# A three-helix minibinder against a Candida RRM domain-containing protein

The target, a Candida RRM domain-containing protein, or possibly one domain of it: MIRTKKTSSVDNQYITTQFLDKMSLSYNFPIVSAKNVSFAASPTQIFETFAPFGHIYQIRHNPQEKGQYFVIYHDLQSAQLAAKELNGVNLEGRYLVTSIYGVDKTKTQ

The starting binder, 73 residues long: SEEELMNAASSIIIYSLENSDDKESFIELMSKLVEAFLKKNGVKLSPKEKKRAAEKAERVYIIFQSVLEQISQ

Computed backbone of the complex, before any changes:
């Protein structure tokens, strides 16, 4: 099992193209949208709920919707895991609705 | 794998945001990290590809700042 990219030049061009194209997609941002967050949930409780899934860069509260927070992780895998595992979890009497921010461009259907 | 590439890209973006002060420093840092990541994986960027990487980093900065403004406050 070889971990280096020592294959043909075609494989290298494919990897370079894929990586550069993926860099600019907003879907690569490791941001979890957390909705239906109880007003009784303290900032500490929110942090402790999301922290087991990875290192958190920032937690931001949506100024337009009191029950919505954005949790920004250091990597996408952590955000994906948190969004999957926390969806439907009860926090202070309400069930969290979690998803990756900006991934679902069909939300208006 | 595609998942590994996406996770690497995401990590580079956040690290570069955490360790830069403005758009130009972000572009420089992110470009260096992209090159380092690809070099670790056996890929050396041509000058044209380095320029494209910097252009992508600028686009990432603009998009992410827009996202932060939407979710900020």
């Amino acid at each position: 099992m070889i971990r280096t990219k020592k294959t043909s030049s075609v494989d290298n061009q494919y990897i370079t193209t894929q990586f550069l194209d993926k860099m600019s997609l907003s879907y690569n941002f490791p941001i979890v949208s957390a909705k239906n967050v109880s007003f009784a949930a303290s900032p500490t409780q929110i942090f402790e709920t999301f922290a087991p899934f990875g290192h958190i860069y920032q937690i931001r509260h949506n100024p337009q919707e009191k029950g919505q927070y954005f949790v920004i992780y250091h990597d996408l895998q952590s955000a994906q895991l948190a969004a999957k595992e926390l969806n439907g979890v009860n926090l202070e009497g309400r069930y969290l609705v979690t998803s990756i921010y900006g991934v679902d461009k069909t939300k208006t259907q | 794998s595609e998942e590994e590439l996406m996770n690497a890209a995401s990590s580079i973006i956040i690290y570069s945001l955490e360790n830069s002060d403005d758009k130009e420093s972000f572009i420089e840092l992110m470009s260096k990290l992209v090159e380092a990541f690809l070099k670790k994986n056996g890929v050396k960027l041509s000058p044209k590809e380095k320029k494209r990487a910097a252009e992508k980093a600028e686009r990432v900065y603009i998009i992410f700042q827009s996202v932060l403004e939407q979710i900020s406050q």

All structures and binding effects described here were predicted computationally, and none should be taken as an experimental result.

The site centred on a hydrophobic surface formed by target Phe19, Leu20, Met23 and Phe29, which drew side chains from all three binder helices. Binder helix 1 also ran past target Lys22, Leu76, Gln77 and Tyr57, while the end of helix 3 reached target Arg60, Phe70 and Tyr101. Each round applied a pair of changes to the incumbent, the best design so far.

## Helix 1 and the edges of the site

Round 1 tried L5F+N7L. Binder Leu5 had rested on target Phe19, while binder Asn7 had lain against target Asp75 and hydrogen-bonded to the backbone of Leu76 and Gln77. Predicted affinity stood below that of the incumbent. The variant could not be placed reliably, so its contacts were unknown. A leucine side chain cannot replace the hydrogen bonds of an amide, which was one plausible cause, although the bulkier phenylalanine may also have mattered.

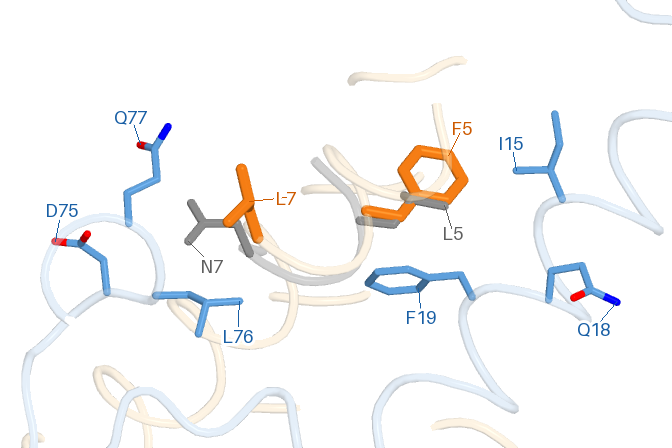
L5F and N7L near target Phe19, Asp75, Leu76 and Gln77, with old side chains in gray, new ones in orange and target residues in blue. Only one of the repeated predictions is pictured each time, with dashes for its possible hydrogen bonds; the description keeps to bonds found in a majority of the models.

Round 2 made I14V+E49P. Binder Ile14 had nestled against target Pro30, Tyr57 and His74, and binder Glu49 had grazed target Thr16. Modelled binding to the target was reduced. Val14 kept the same partners and Pro49 settled against Thr16, so the contacts alone did not explain the loss. Valine may have filled its space less completely, or proline, which lacks a backbone NH, may have unsettled helix 3.

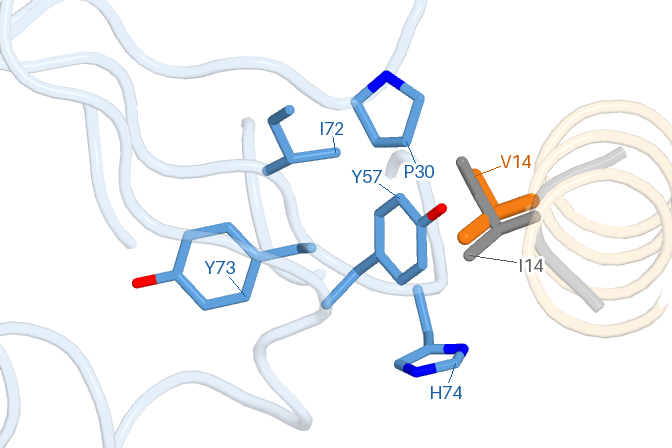
I14V beside target Pro30, Tyr57 and His74.

Round 3 brought M6T+G42W. Binder Met6 had lain against target Lys22 and Leu76, while Gly42, in a binder loop, had only brushed target Lys5 and Asn12. The predicted outlook for binding was negative, and no dependable pose emerged. Threonine branches close to the backbone and suits helices poorly, while tryptophan cannot readily adopt some loop conformations open to glycine. Either could have been responsible.

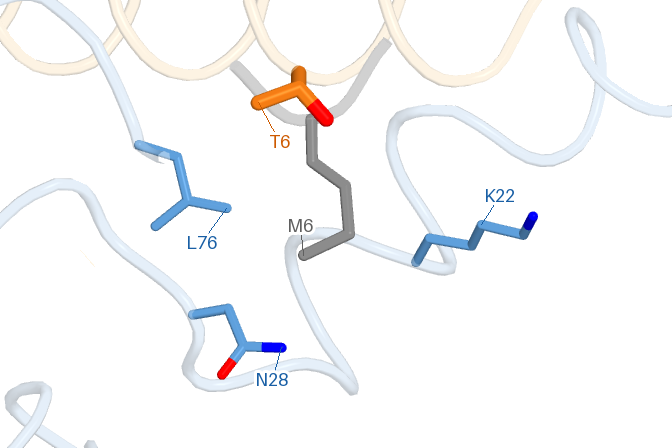
M6T near target Lys22, Asn28 and Leu76.

Round 4 tested N7I+N41Y, replacing the binder amide that bonded to the backbone of target Leu76 and Gln77, and another that lightly touched target Thr4. In the prediction, the pair appeared to hurt binding. The arrangement of the complex was uncertain. Both hydrophobic replacements of Asn7 had now accompanied a loss, suggesting that its hydrogen bonds mattered, though neither was tested alone.

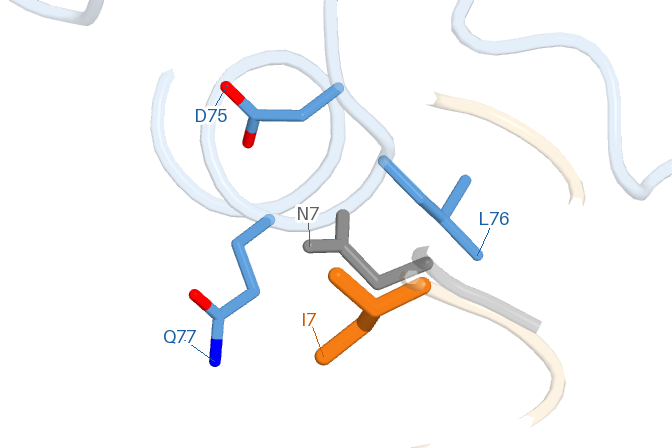
N7I beside target Asp75, Leu76 and Gln77.

Round 5 combined M6A+A53Q. Binder Met6 had contacted target Lys22 and Leu76, and binder Ala53 had just reached target Leu20 and Met23. The changes left predicted affinity about as it was, and the starting design remained the incumbent. Ala6 only grazed Leu76, Gln53 brushed target Thr16 and Leu20, and binder Ser10 gained contact with target Pro30. The long methionine therefore looked dispensable, hinting that the trouble in round 3 lay with threonine itself or with the loop change.

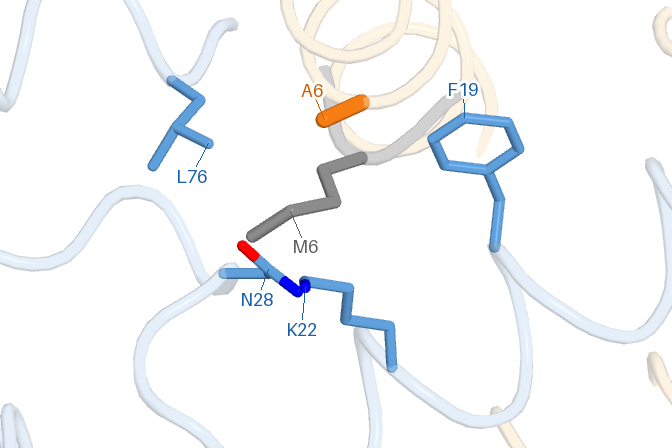
M6A near target Phe19, Lys22, Asn28 and Leu76.

## Helix 3 and the far end of helix 1

Round 6 introduced V67S+S72Y. Binder Val67 had sat against target Phe29 and Tyr101, and binder Ser72 had hydrogen-bonded to target Arg60. Computed affinity stood far below that of the incumbent, with no trustworthy pose to inspect. A small polar serine would be a poor partner for two aromatic rings, and tyrosine may have been too large to preserve the bond to Arg60.

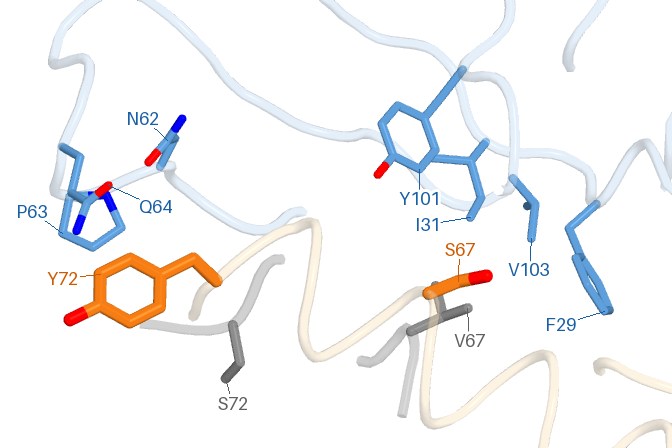
V67S and S72Y with target Phe29, Ile31, Pro63 and Tyr101.

Round 7 made L17P+N41I. Binder Leu17 and Asn41 had made only glancing contact with target Tyr57 and Thr4, respectively. Predicted binding was greatly reduced, and the binder's position could not be established. With so little direct contact at stake, the likelier cause was structural, since a proline within helix 1 would interrupt its backbone hydrogen bonds. A contribution from Ile41 could not be excluded.

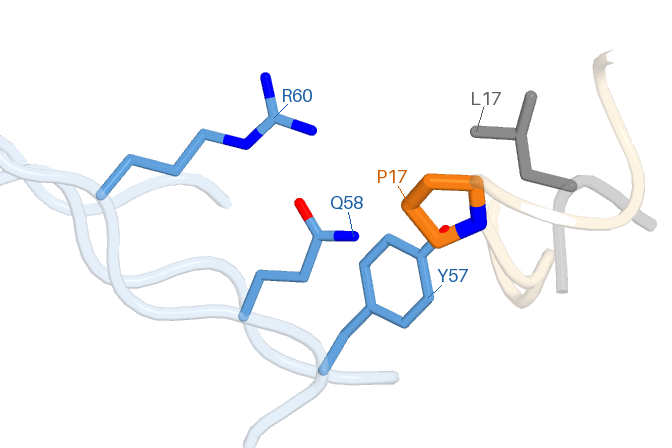
L17P near target Tyr57, Gln58 and Arg60, with the variant laid onto the earlier design's pose.

Round 8 tried N41Q+V60F. Binder Asn41 had skimmed target Thr4, whereas binder Val60 had fitted against target Met23 and Phe29. The computed binding outlook was strongly negative. No reliable complex was obtained. Glutamine conserved the amide at position 41, so suspicion fell mainly on Phe60, whose ring may have overfilled a space suited to valine. Still, every variant that altered Asn41 had fared poorly.

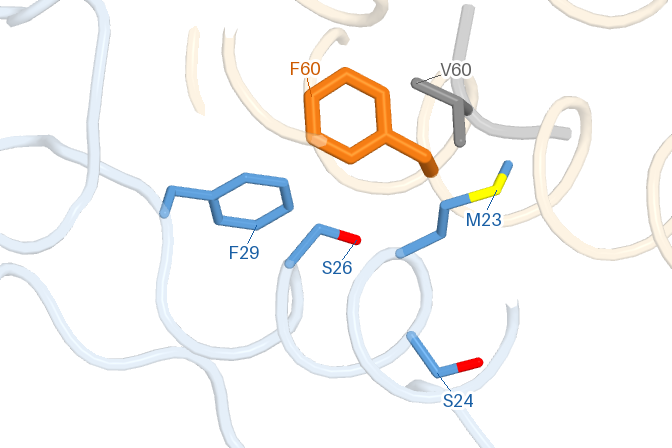
V60F among target Met23, Ser24, Ser26 and Phe29.

## The binder's ends and the charged rim

Round 9 tested E2D+M30F. Binder Glu2 had lain along target Lys22 and formed a salt bridge with it, and binder Met30 had touched target Met23. In the prediction, the pair appeared to help binding, and it was carried into a new incumbent. Asp2 kept the salt bridge, Phe30 kept the Met23 contact, and binder Ser10 gained packing against target Pro30. A shorter acid and a rigid ring may have made similar contacts with less flexibility to lose on binding, but their effects could not be separated.

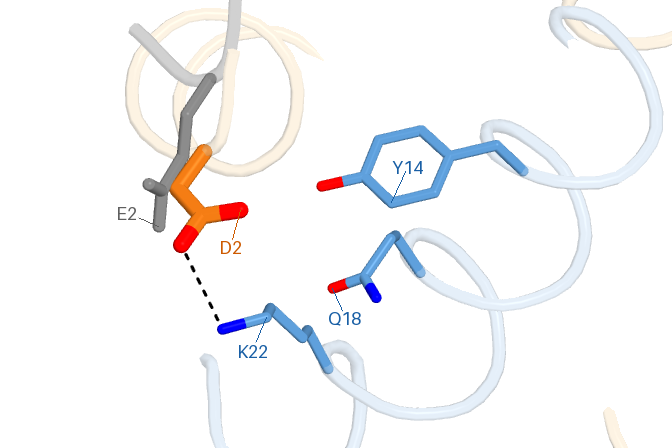
E2D near target Tyr14, Gln18 and Lys22.

Round 10 brought D2Y+I71Y. Binder Asp2 had paired with target Lys22, and binder Ile71 had been lodged against target Arg60, Phe70 and Tyr101. The changes left modelled affinity roughly where it was and were not kept. Tyr2 lay against Lys22 without a salt bridge. Tyr71 contacted target Arg60, His61, Asn62 and Phe70, with a backbone hydrogen bond to Arg60, and binder Ser72 gained backbone hydrogen bonds with His61. However, binder Val67 lost target Phe29, and binder Gln70 lost its bond to Tyr101. Gains and losses plausibly cancelled.

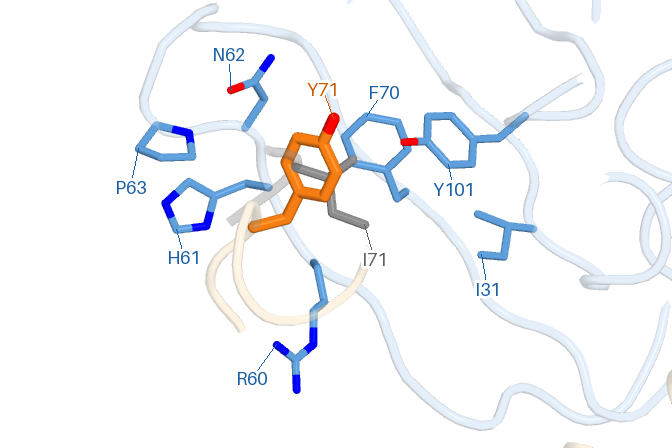
I71Y among target Arg60, His61, Asn62, Phe70 and Tyr101.

Round 11 made A8S+E18K. Binder Ala8 had no lasting contact with the target, while binder Glu18 had leaned on target Tyr57. Expected affinity stood below that of the incumbent. Ser8 likewise found no partner, and Lys18 only brushed target Tyr57 and His74. This patch may have preferred an acid, which can accept hydrogen bonds from tyrosine and histidine, though serine could also have made helix 1 less stable.

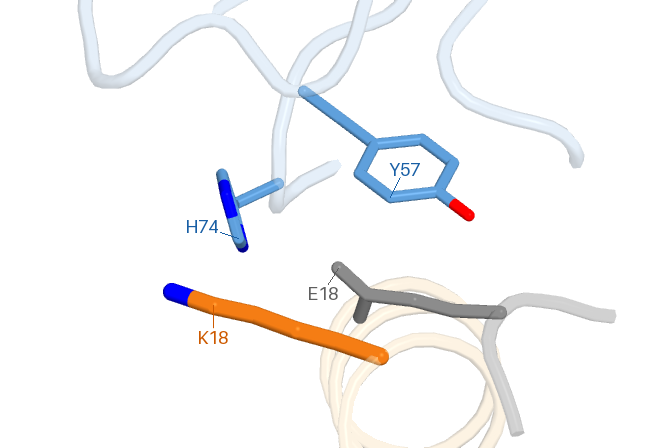
E18K beside target Tyr57 and His74.

Round 12 combined E4K+S72I. In the incumbent, binder Glu4 had no steady target partner, and binder Ser72 lightly touched target Arg60 and Pro63. Binding was predicted to decline. Lys4 made no lasting contact, while Ile72 packed against Arg60, so the contacts offered no clear explanation. Perhaps the serine hydroxyl was useful, or a positive charge near the start of helix 1 opposed the helix dipole.

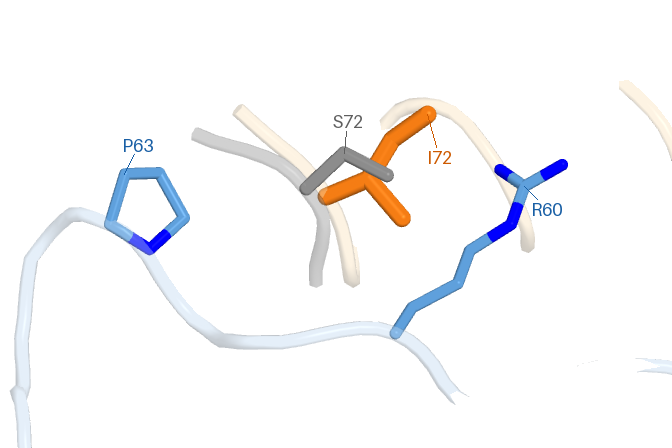
S72I beside target Arg60 and Pro63.

Round 13 tried E4D+A53E. Binder Glu4 had stayed clear of the target, and binder Ala53 had rested on target Leu20. The modelled outlook for binding was unfavorable. Asp4 grazed target Gln77, Glu53 retained Leu20, and binder Ile63 gained target Tyr27. Meanwhile, binder Ser10 and Val34 lost their packing against target Leu76 and Met23, respectively, and binder Arg52 lost its salt bridge to target Asp21. Since neutral glutamine had been tolerated at position 53, the new charge may have competed for Arg52 or repelled Asp21.

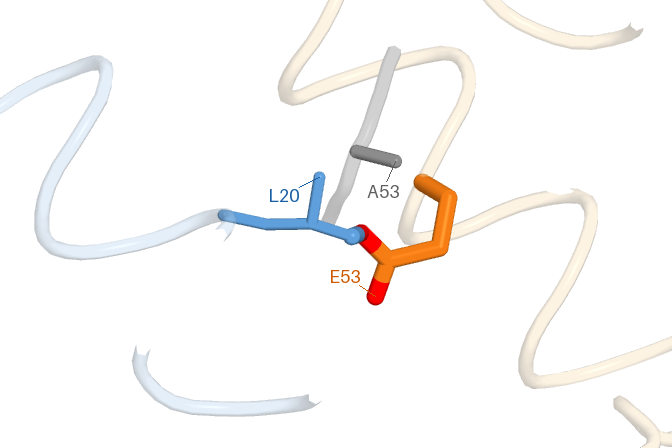
A53E beside target Leu20.

## Around target Leu76, Phe19 and Arg60

Round 14 introduced E3F+F30A. Binder Glu3 had scarcely reached target Gln77, and binder Phe30 had lain against target Met23. In the prediction, the pair appeared to strengthen binding, and the variant became the incumbent. Phe3 spread across target Leu76, Gln77 and Gln80, while Ala30 had no steady contact. Binder Lys56 gained target Ser24, although binder Asn7 and Ser10 lost packing against Gln77 and Leu76, respectively. The surface covered by the new ring probably outweighed these losses, and a large side chain at position 30 appeared unnecessary.

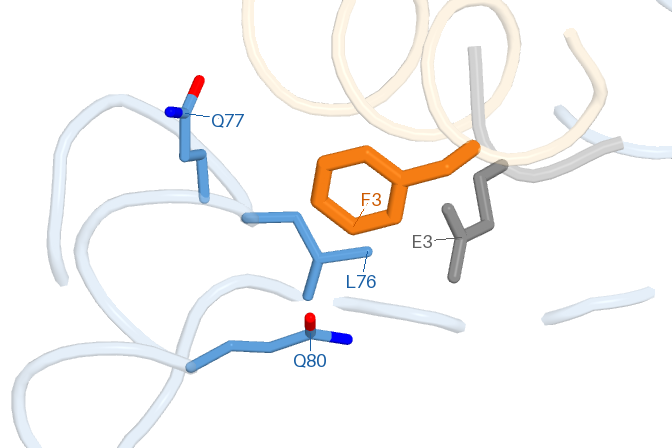
E3F beside target Leu76, Gln77 and Gln80.

Round 15 tested L5M+V34I. Binder Leu5 had contacted target Phe19 and Lys22, and binder Val34 had met target Phe19 and Met23. The changes improved predicted affinity, and both were carried forward. Met5 kept the same partners, while Ile34 added target Leu20. Binder Ser10 regained target Leu76, and binder Val43 reached target Ile15. Isoleucine's extra carbon may have filled a small hydrophobic gap, and flexible methionine may have adapted to Phe19 more easily than leucine or the phenylalanine of round 1.

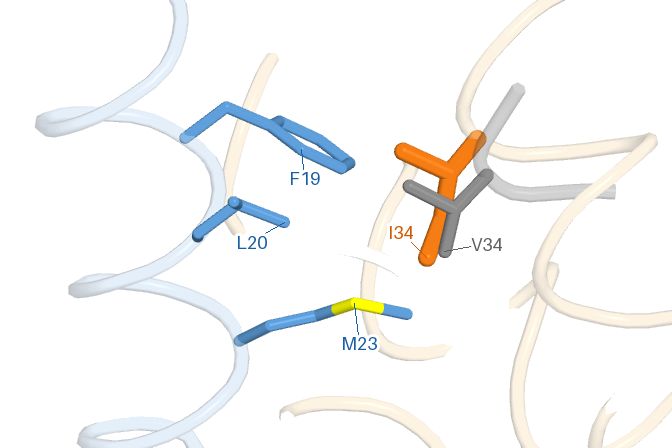
V34I among target Phe19, Leu20 and Met23.

Round 16 made L68S+I71Y. Binder Leu68 had lain against target Arg60 and hydrogen-bonded to it through the backbone, while binder Ile71 had contacted target Arg60, Phe70 and Tyr101. Predicted affinity stood far below that of the incumbent. Ser68 still touched and bonded to Arg60, but Tyr71 had no lasting target contact. Farther away, binder Phe3 lost target Leu76 and Gln80, and binder Met6 lost target Lys22, suggesting that the whole binder had shifted. Tyr71 had been tolerated in round 10, so it may have needed Leu68 for support, although the two designs also differed elsewhere.

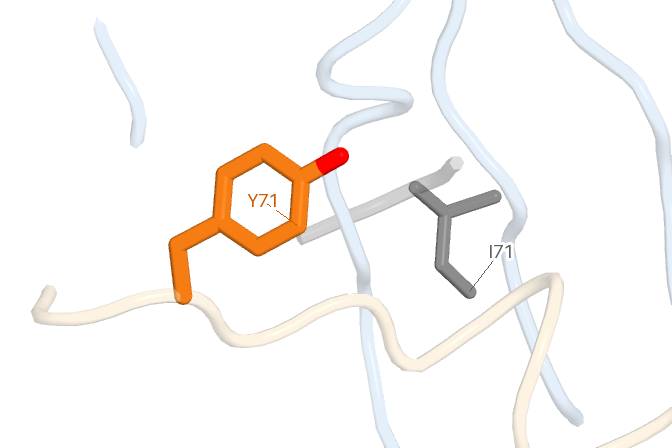
I71Y, with the old binder laid onto the new pose.

## The interface as a whole

The best design came from round 15 and was predicted to bind far better than the start. Its net changes were E2D+E3F+L5M+M30A+V34I.

Its sequence: SDFEMMNAASSIIIYSLENSDDKESFIELASKLIEAFLKKNGVKLSPKEKKRAAEKAERVYIIFQSVLEQISQ

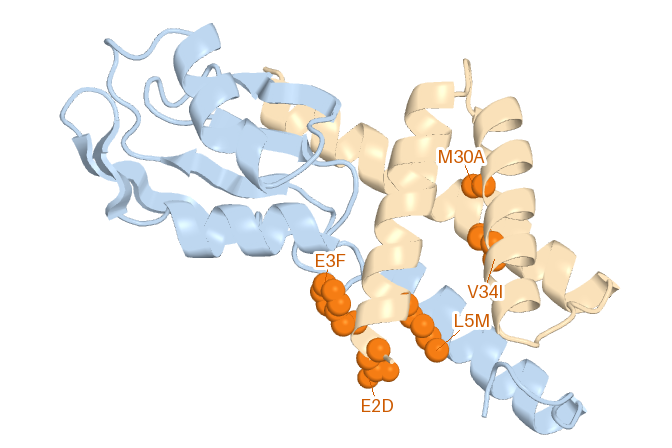
The final complex, with the target in pale blue, the binder in pale orange and the side chains that differ from the start as orange spheres.

The predictions favored a closely fitted hydrophobic face over target Phe19, Leu20, Met23 and Phe29, including binder Met5, Ile34, Val60 and Val67. Binder Phe37, Leu38, Ile63 and Phe64 shared that face but were never varied. Along helix 1, the preferred side chains were an aromatic ring at position 3 against target Leu76, Gln77 and Gln80, an amide at 7 for the target backbone, and isoleucine at 14 with an acid at 18 beside target Tyr57 and His74. An acid at binder position 2 suited target Lys22 without appearing essential. Around target Arg60, the predictions favored keeping binder Leu68, Ile71 and the small, polar Ser72, whereas binder positions 6 and 30 tolerated alanine.

Because changes always came in pairs, each of these preferences remained an inference. With that caution, the predictions argued against prolines in the binder's helices, hydrophobic replacements for Asn7, bulky residues at 60 or 72, serine at 67 or 68, lysine at 18, and an acid at 53.